# Side-chain replacements in a minibinder against an Actinomyces oris protein

The target is an Mce-associated membrane protein from Actinomyces oris, possibly just one domain of it.

Target sequence: MASIPKDLDAEQSQVIKAYVDYDRATWDAYRDMNGTTAVESVTTGDQYQAFKKVYDERAAAGQHVEGEASTAITSVQINPDRYSSTVTVCADETKVRLISQDGAQVPSDDLGHKISLAVSLIKNDQGWVVNYSSVESVDQC

The site combines a strand, neighboring acidic loops and part of a helix. A helical minibinder of 70 residues meets it mainly through its own second and third helices.

Starting binder: MSRRVAEQFLEAMRRYAENGSYLVQQWLESLERNFERVKRTGDPEDEREFARRLRSFIRFAERLEEKKRS

In silico complex, binder last:
């Protein structure tokens, strides 16, 4: 994680931790291609399905990710209901690449960008989990 | 942009995105969520934000198509 907002209260810190755990779990899954179990516990419905779709297509193609994203968390907000939150990030994926089963780099329109995201989290009995993420812009952060 | 024009554009873009990159698909989903907010609230700020994000999406899609031609 390249940066995190200052002066977080305890709940905001829990939200940030949940996002960091999600970010690590998803990138590790795309790099290792060794299953999806770690991601299941840090996401809920829509975001898990979005992750799984990409994972399964890459698995079928024998592809994996190399490199690491550098993500800056720019804000965290707990919604008034106290059970949902939004984290905004700039995900720098410019050093991330897709690798074929032959070891060659595969061209990808998905990777190699800086992506501004608004990430929605919800609080369940186990804590905060990522619910969905929304693209705000590409290559503008 | 009128709501009807925006609905027609988003529907057409959904068909385009079916064979597009996952980034394009994800961005379109976020635009659809923004549009649903515009419909729910009627707030001029939500309309302005949707229009801004839509223009950014169009610029990005144009860059991808230009890149494929070169």
């Amino acid at each position: 994680m390249a940066s995190i907002p200052k002066d977080l209260d305890a709940e905001q810190s829990q939200v940030i931790k949940a996002y960091v755990d999600y970010d690590r779990a998803t990138w590790d899954a795309y790099r290792d291609m060794n299953g999806t179990t770690a991601v299941e516990s840090v996401t809920t419905g829509d975001q898990y399905q979005a992750f799984k779709k990409v994972y399964d297509e890459r698995a079928a193609a024998g592809q994996h990710v190399e490199g690491e994203a550098s993500t800056a968390i720019t804000s965290v907000q707990i919604n008034p209901d106290r059970y949902s939150s939004t984290v905004t990030v700039c995900a720098d994926e410019t050093k991330v690449r897709l690798i074929s089963q032959d070891g060659a780099q595969v061209p990808s329109d998905d990777l190699g960008h800086k992506i501004s995201l608004a990430v929605s989290l919800i609080k369940n009995d186990q804590g905060w989990v990522v619910n969905y993420s929304s693209v705000e812009s590409v290559d503008q952060c | 942009m009128s709501r009807r024009v925006a609905e027609q554009f988003l529907e057409a873009m959904r068909r385009y995105a079916e064979n597009g990159s996952y980034l394009v698909q994800q961005w379109l989903e976020s635009l659809e969520r923004n549009f649903e907010r515009v419909k729910r609230t009627g707030d001029p700020e939500d309309e302005r934000e949707f229009a801004r994000r839509l223009r950014s999406f169009i610029r990005f899609a144009e860059r991808l198509e230009e890149k494929k031609r070169s």

All structures and binding outcomes here are computed, not measured. Each mutant is compared with the parent, the best design so far, and every replacement is in the binder.

## 1. S21->Y and Y22->K

Loop residue S21 rests on target D109 and hydrogen-bonds to D110. Y22, at the start of helix 2, touches target V54 and bonds to D110 through the backbone. Predicted affinity is far lower. The model cannot place the mutant reliably; the tyrosine may crowd the acidic loop, but either replacement could be responsible.

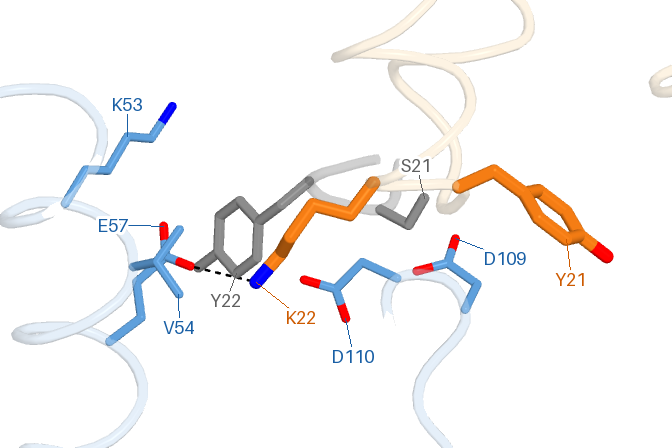
Y22->K and S21->Y near target K53, V54, E57, D109 and D110, with old side chains gray, new ones orange and target residues blue. Throughout, dashed lines are the polar contacts of just the one model drawn; the text counts only contacts that most of the models share.

## 2. Y22->H and R33->Y

Y22 contacts target V54 and D110, while R33, further along helix 2, leans on target Y132. Predicted affinity is essentially unchanged, and the parent stays. H22 keeps both contacts and adds a hydrogen bond to target E57, and Y33 still meets Y132. Preserved packing may explain the tie.

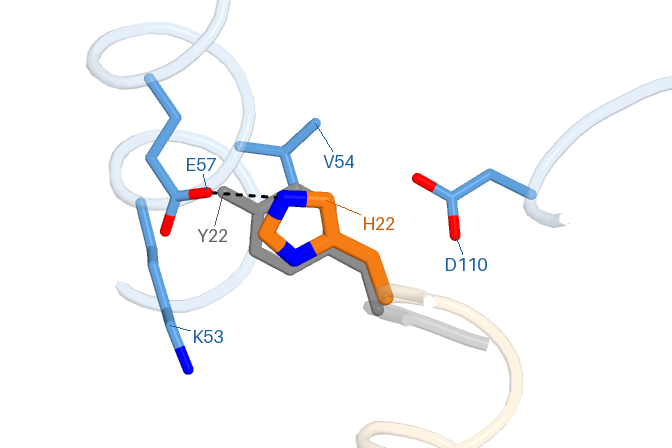
Y22->H beside target K53, V54, E57 and D110.

## 3. Q25->H and K68->Y

Q25 in helix 2 hydrogen-bonds to target K53, and K68 in helix 3 forms a salt bridge with target D109. The mutant is inferior by the score. Its placement is uncertain, though tyrosine cannot supply the lost charge and histidine may not reach as glutamine does.

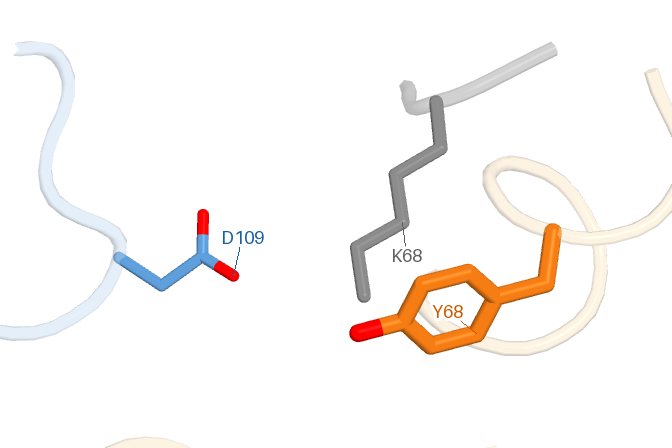
K68->Y near target D109, overlaid on the parent's pose.

## 4. S21->K and S30->F

S21 touches target D109 and D110. S30 in helix 2 lies against target S134 and V135, hydrogen-bonding to the V135 backbone. Predicted affinity is lower, and no dependable pose emerges. Phenylalanine lacks serine's hydroxyl and may be too bulky this close to the strand, though the lysine could also contribute.

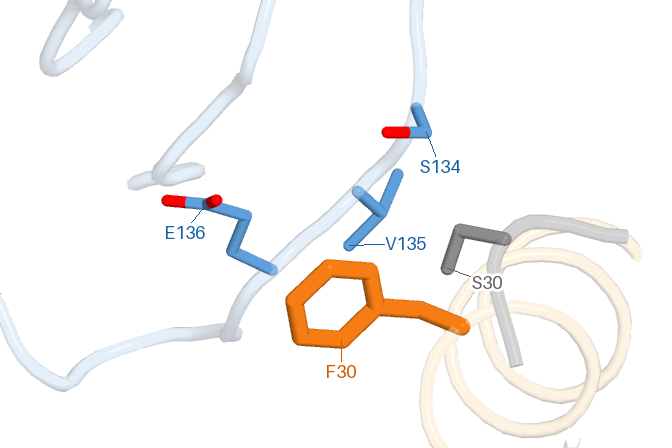
S30->F beside target S134, V135 and E136.

## 5. G20->A, R52->K and R63->E

Loop residue G20 and helix 3 residue R52 make no lasting target contact, and R63 only grazes target V138 and D139. The score is about level, so the parent is retained. None of the new residues engages the target, suggesting that these positions matter little in this parent.

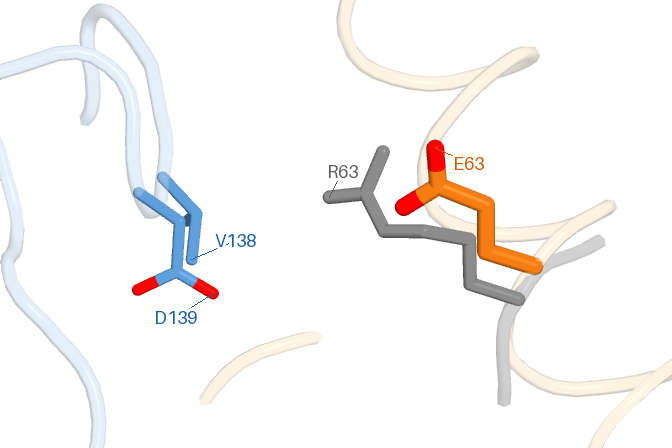
R63->E near target V138 and D139.

## 6. Y22->N and W27->F

Y22 touches target V54 and D110, and W27 in helix 2 covers target V135, S137 and V138. Predicted affinity is far higher, and this mutant becomes the parent.

N22 keeps the old contacts and hydrogen-bonds to both target K53 and E57, as suits an amide that can accept and donate. F27 keeps the strand contacts and adds target E136. Binder S30 and R53 gain bonds to target S134, and binder S56 reaches S137. The smaller side chains may let the helices settle closer, but their contributions cannot be separated.

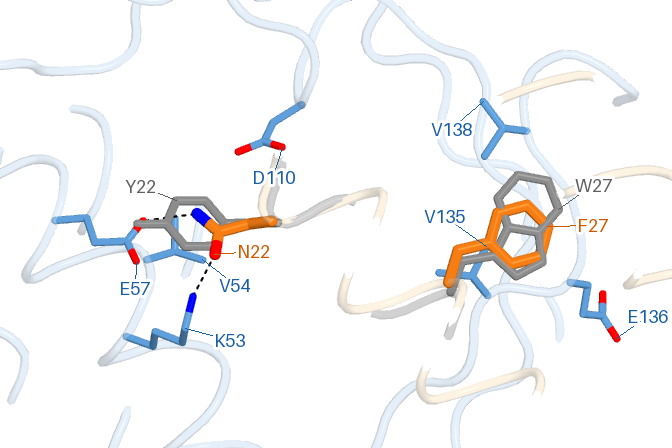
Y22->N and W27->F among target K53, V54, E57, D110, V135, E136 and V138.

## 7. Q25->A and L64->S

Q25 bonds to target K53, and L64 in helix 3 rests on target D109. By the score, the mutant is inferior. Both shortened side chains lose touch with the target, which probably accounts for the decline.

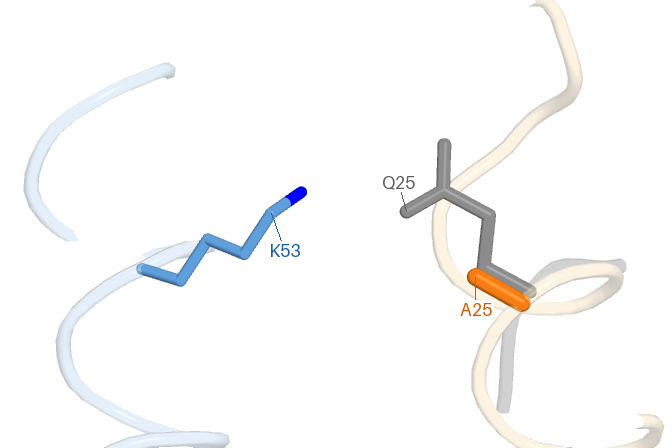
Q25->A near target K53.

## 8. E49->A, R53->L and R63->F

All three sit in helix 3. E49 lies near the like-charged target E136, R53 salt-bridges to E136 and bonds to target S134, and R63 brushes target D139. Predicted affinity comes out lower. A49 makes no contact, L53 retains only packing against E136, and F63 skims target H113. Removing a likely repulsion does not rescue the combination, and the cause of the loss remains unclear.

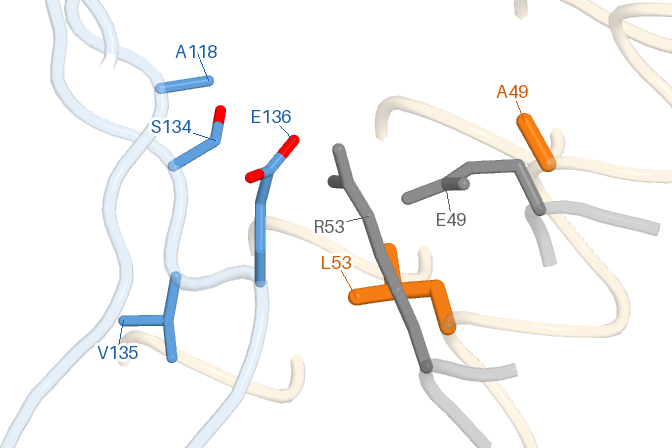
R53->L and E49->A near target S134, V135 and E136.

## 9. R53->V and S56->A

R53 engages target S134 and E136, and S56, a turn further along helix 3, touches target S137. The mutant is superior by the score and becomes the parent.

V53 only grazes target V135 and E136, so the arginine's salt bridge appears dispensable. A56 still meets S137, and binder R33 takes over from S30 in bonding to target S134. Alanine's preference for helices may help, but the contacts offer no clear explanation.

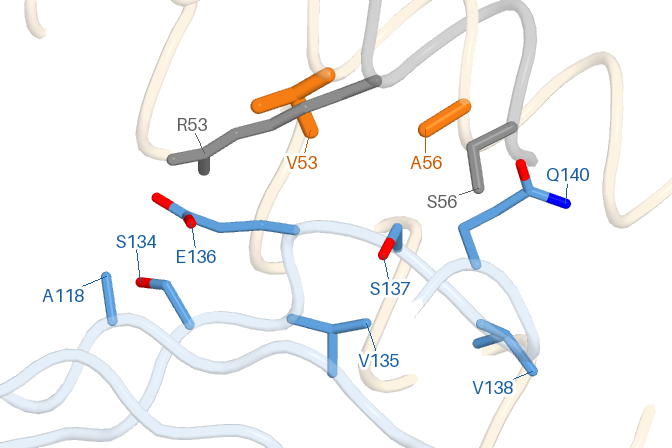
R53->V and S56->A along target S134 to V138.

## 10. L23->V, F27->E and A56->L

L23 in helix 2 nestles against target H113, I115 and V138 and bonds to D110 through the backbone. F27 covers target V135 to V138, and A56 touches S137. Predicted affinity is much lower, with no reliable pose. A carboxylate between valines and beside target E136 is a plausible cause, although the other replacements also alter packing.

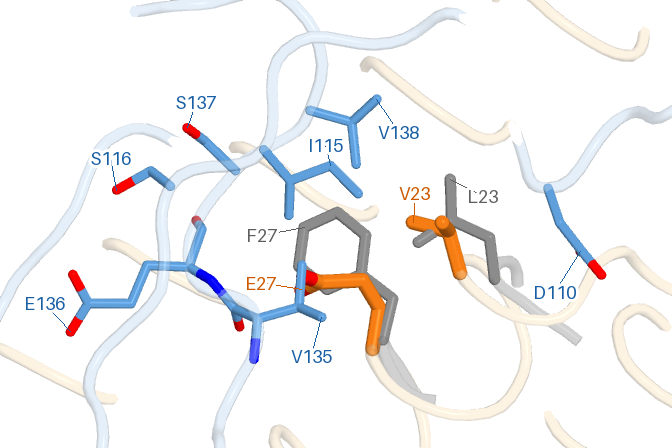
L23->V and F27->E, overlaid on the parent's pose, near target D110, I115 and V135 to V138.

## 11. L23->I, V53->M and R63->Y

L23 contacts target D110, H113, I115 and V138, and V53 skims the strand. In this parent, R63 hydrogen-bonds to the backbone of target V138. The mutant is far inferior by the score. I23 no longer reaches H113, M53 makes only glancing contact, and Y63 makes none that lasts. Binder R33 also loses its bond to target S134. Altered leucine packing and the missing bonds may all contribute.

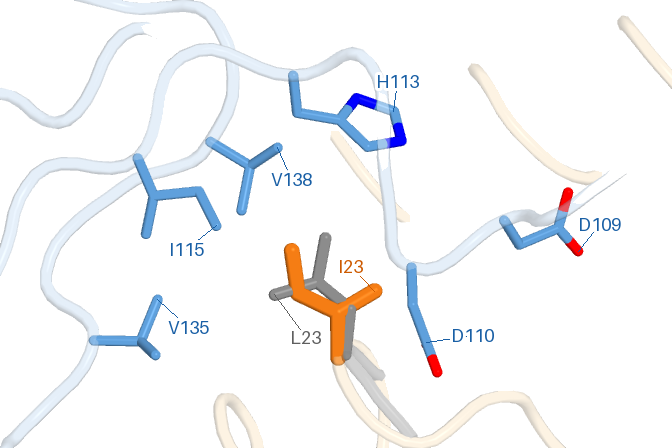
L23->I among target D110, H113, I115 and V138.

## 12. F27->P and R63->H

F27 spans target V135 to V138, and R63 bonds to the V138 backbone. The outcome is lower predicted affinity. P27 touches only the two valines, and H63 bonds to target Q140 instead. The binder shifts, and N22 loses target K53 and V54. Proline may distort helix 2, besides covering less of the strand.

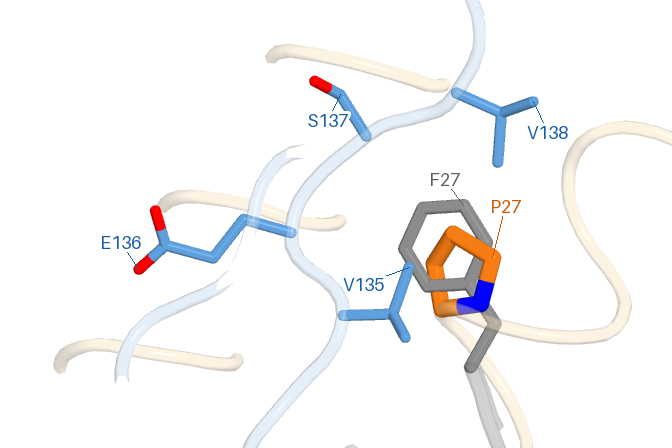
F27->P against target V135 to V138.

## 13. S21->P, A61->V and E62->G

S21 rests on target D109 and bonds to D110, while A61 and E62 in helix 3 have no persistent target contact. Predicted affinity is higher, and all three replacements carry forward.

P21 keeps the D109 contact without the hydrogen bond, and V61 and G62 stay clear of the target. Binder R33 gains a bond to the target S133 backbone, R59 packs against target Q140, and K67 salt-bridges to target D109. Proline may stiffen the entry to helix 2, though its effect is not isolated.

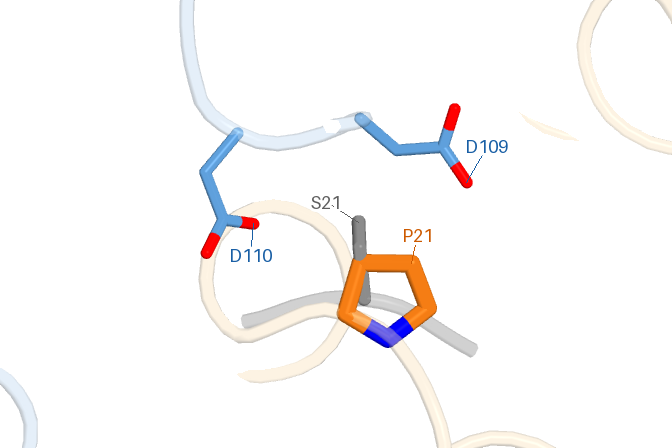
S21->P beside target D109 and D110.

## 14. N22->P, F27->M and L54->F

N22 links target K53, V54, E57 and D110, F27 covers the strand, and L54 in helix 3 makes no regular target contact. By the score, this mutant is far inferior. P22 merely touches D110, M27 reaches only target V135 and V138, and F54 remains out of contact. Proline has neither a side-chain amide nor a backbone NH, and the lost hydrogen bonds and reduced packing probably both matter.

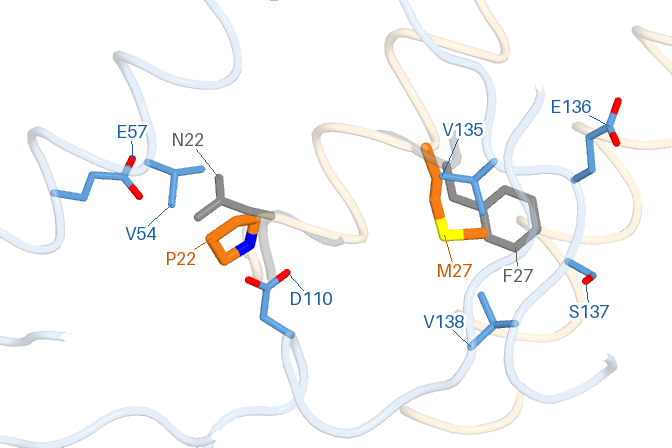
N22->P and F27->M near target V54, E57, D110 and V135 to V138.

## 15. S30->R and R59->E

S30 touches target S134 and bonds to the V135 backbone. R59 in helix 3 lies along target Q140 and hydrogen-bonds to it. Predicted affinity is far lower. R30 gains a salt bridge with target E136 but loses V135, and E59 hardly reaches Q140. Binder R33 and K67 lose their polar links too. The long arginine may displace the helix, and the glutamate may be repelled by this acidic surface.

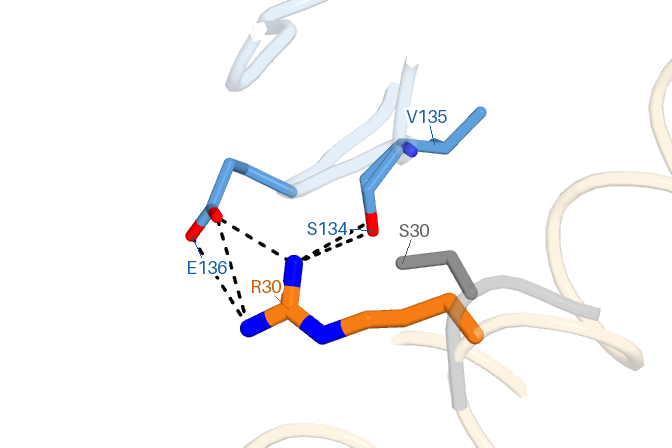
S30->R beside target S134, V135 and E136.

## 16. R33->E and R52->F

R33 leans on target Y132 and bonds to S134 and the S133 backbone. R52 now forms a salt bridge with target E136. The mutant proves far inferior by the score. E33 loses contact and F52 only brushes E136. Tyrosine at 33 and lysine at 52 are tolerated in mutants 2 and 5, so the loss may reflect less suitable chemistry or bonds that the starting design lacks.

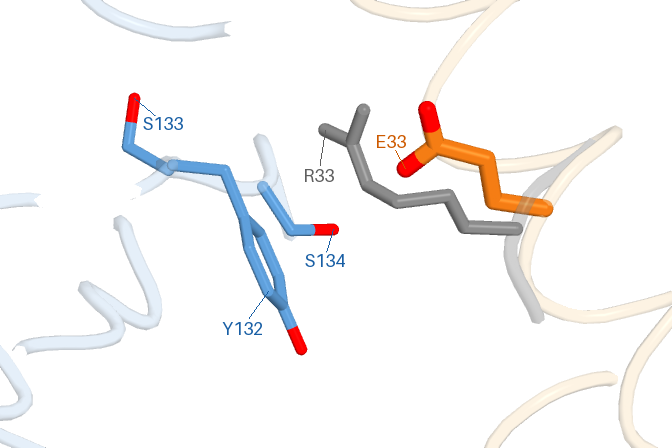
R33->E near target Y132, S133 and S134.

## 17. S30->D and F60->K

S30 bonds to the target V135 backbone, and F60 in helix 3 rests on target V138. Predicted affinity is much lower, and the model finds no convincing placement. Aspartate brings negative charge near target E136, while lysine puts a charge against a valine; either could be costly.

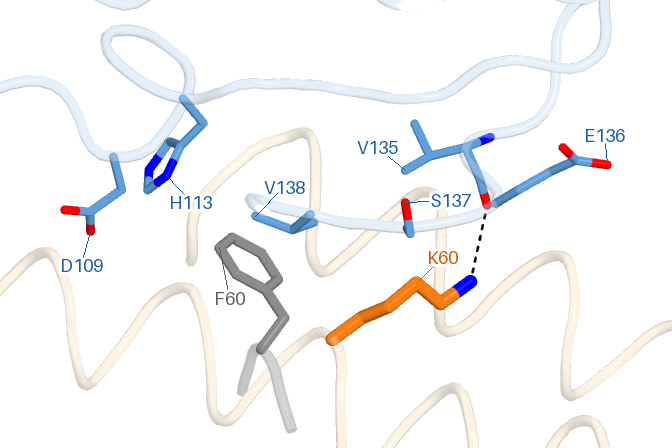
F60->K near target H113 and V135 to V138.

## The best design

Mutant 13 is the best overall, with a confidently modelled interface and far higher predicted affinity than the start. It carries S21->P, Y22->N, W27->F, R53->V, S56->A, A61->V and E62->G.

Final binder: MSRRVAEQFLEAMRRYAENGPNLVQQFLESLERNFERVKRTGDPEDEREFARVLRAFIRFVGRLEEKKRS

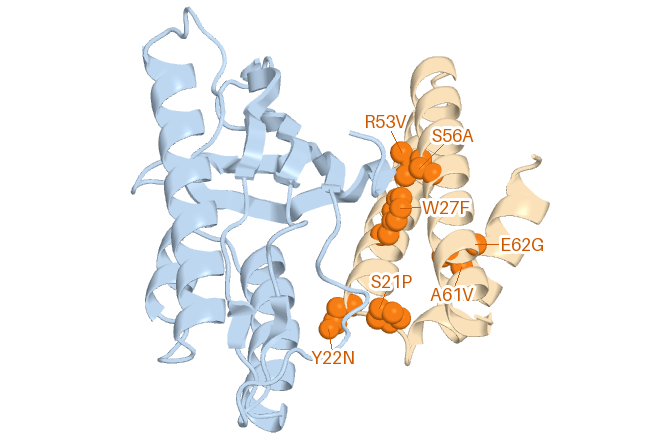
The final complex, with the target pale blue, the binder pale orange and side chains that differ from the start as orange spheres.

## What this target wants

Since every mutant combines replacements, preferences at single positions are inferences. The predictions favor a hydrophobic center, with binder L23, F27 and F60 gathered around target V138 and extending to I115 and V135. Small residues suit the approach to the strand: S30 for its bond to the target V135 backbone, and A56 against target S137.

Around that center, the predictions favor neutral amides, N22 and Q25, facing the charged target helix, and P21 and L64 against target D109. Basic side chains line the rim, with binder R33 at target Y132 to S134, R52 at E136, R59 at Q140, R63 at the V138 backbone and K67 at D109.

They disfavor charge at binder positions 27 and 60, bulk or charge at 21 and 30, proline at 22 or 27, beta-branched substitutes for L23, and glutamate in place of R33 or R59.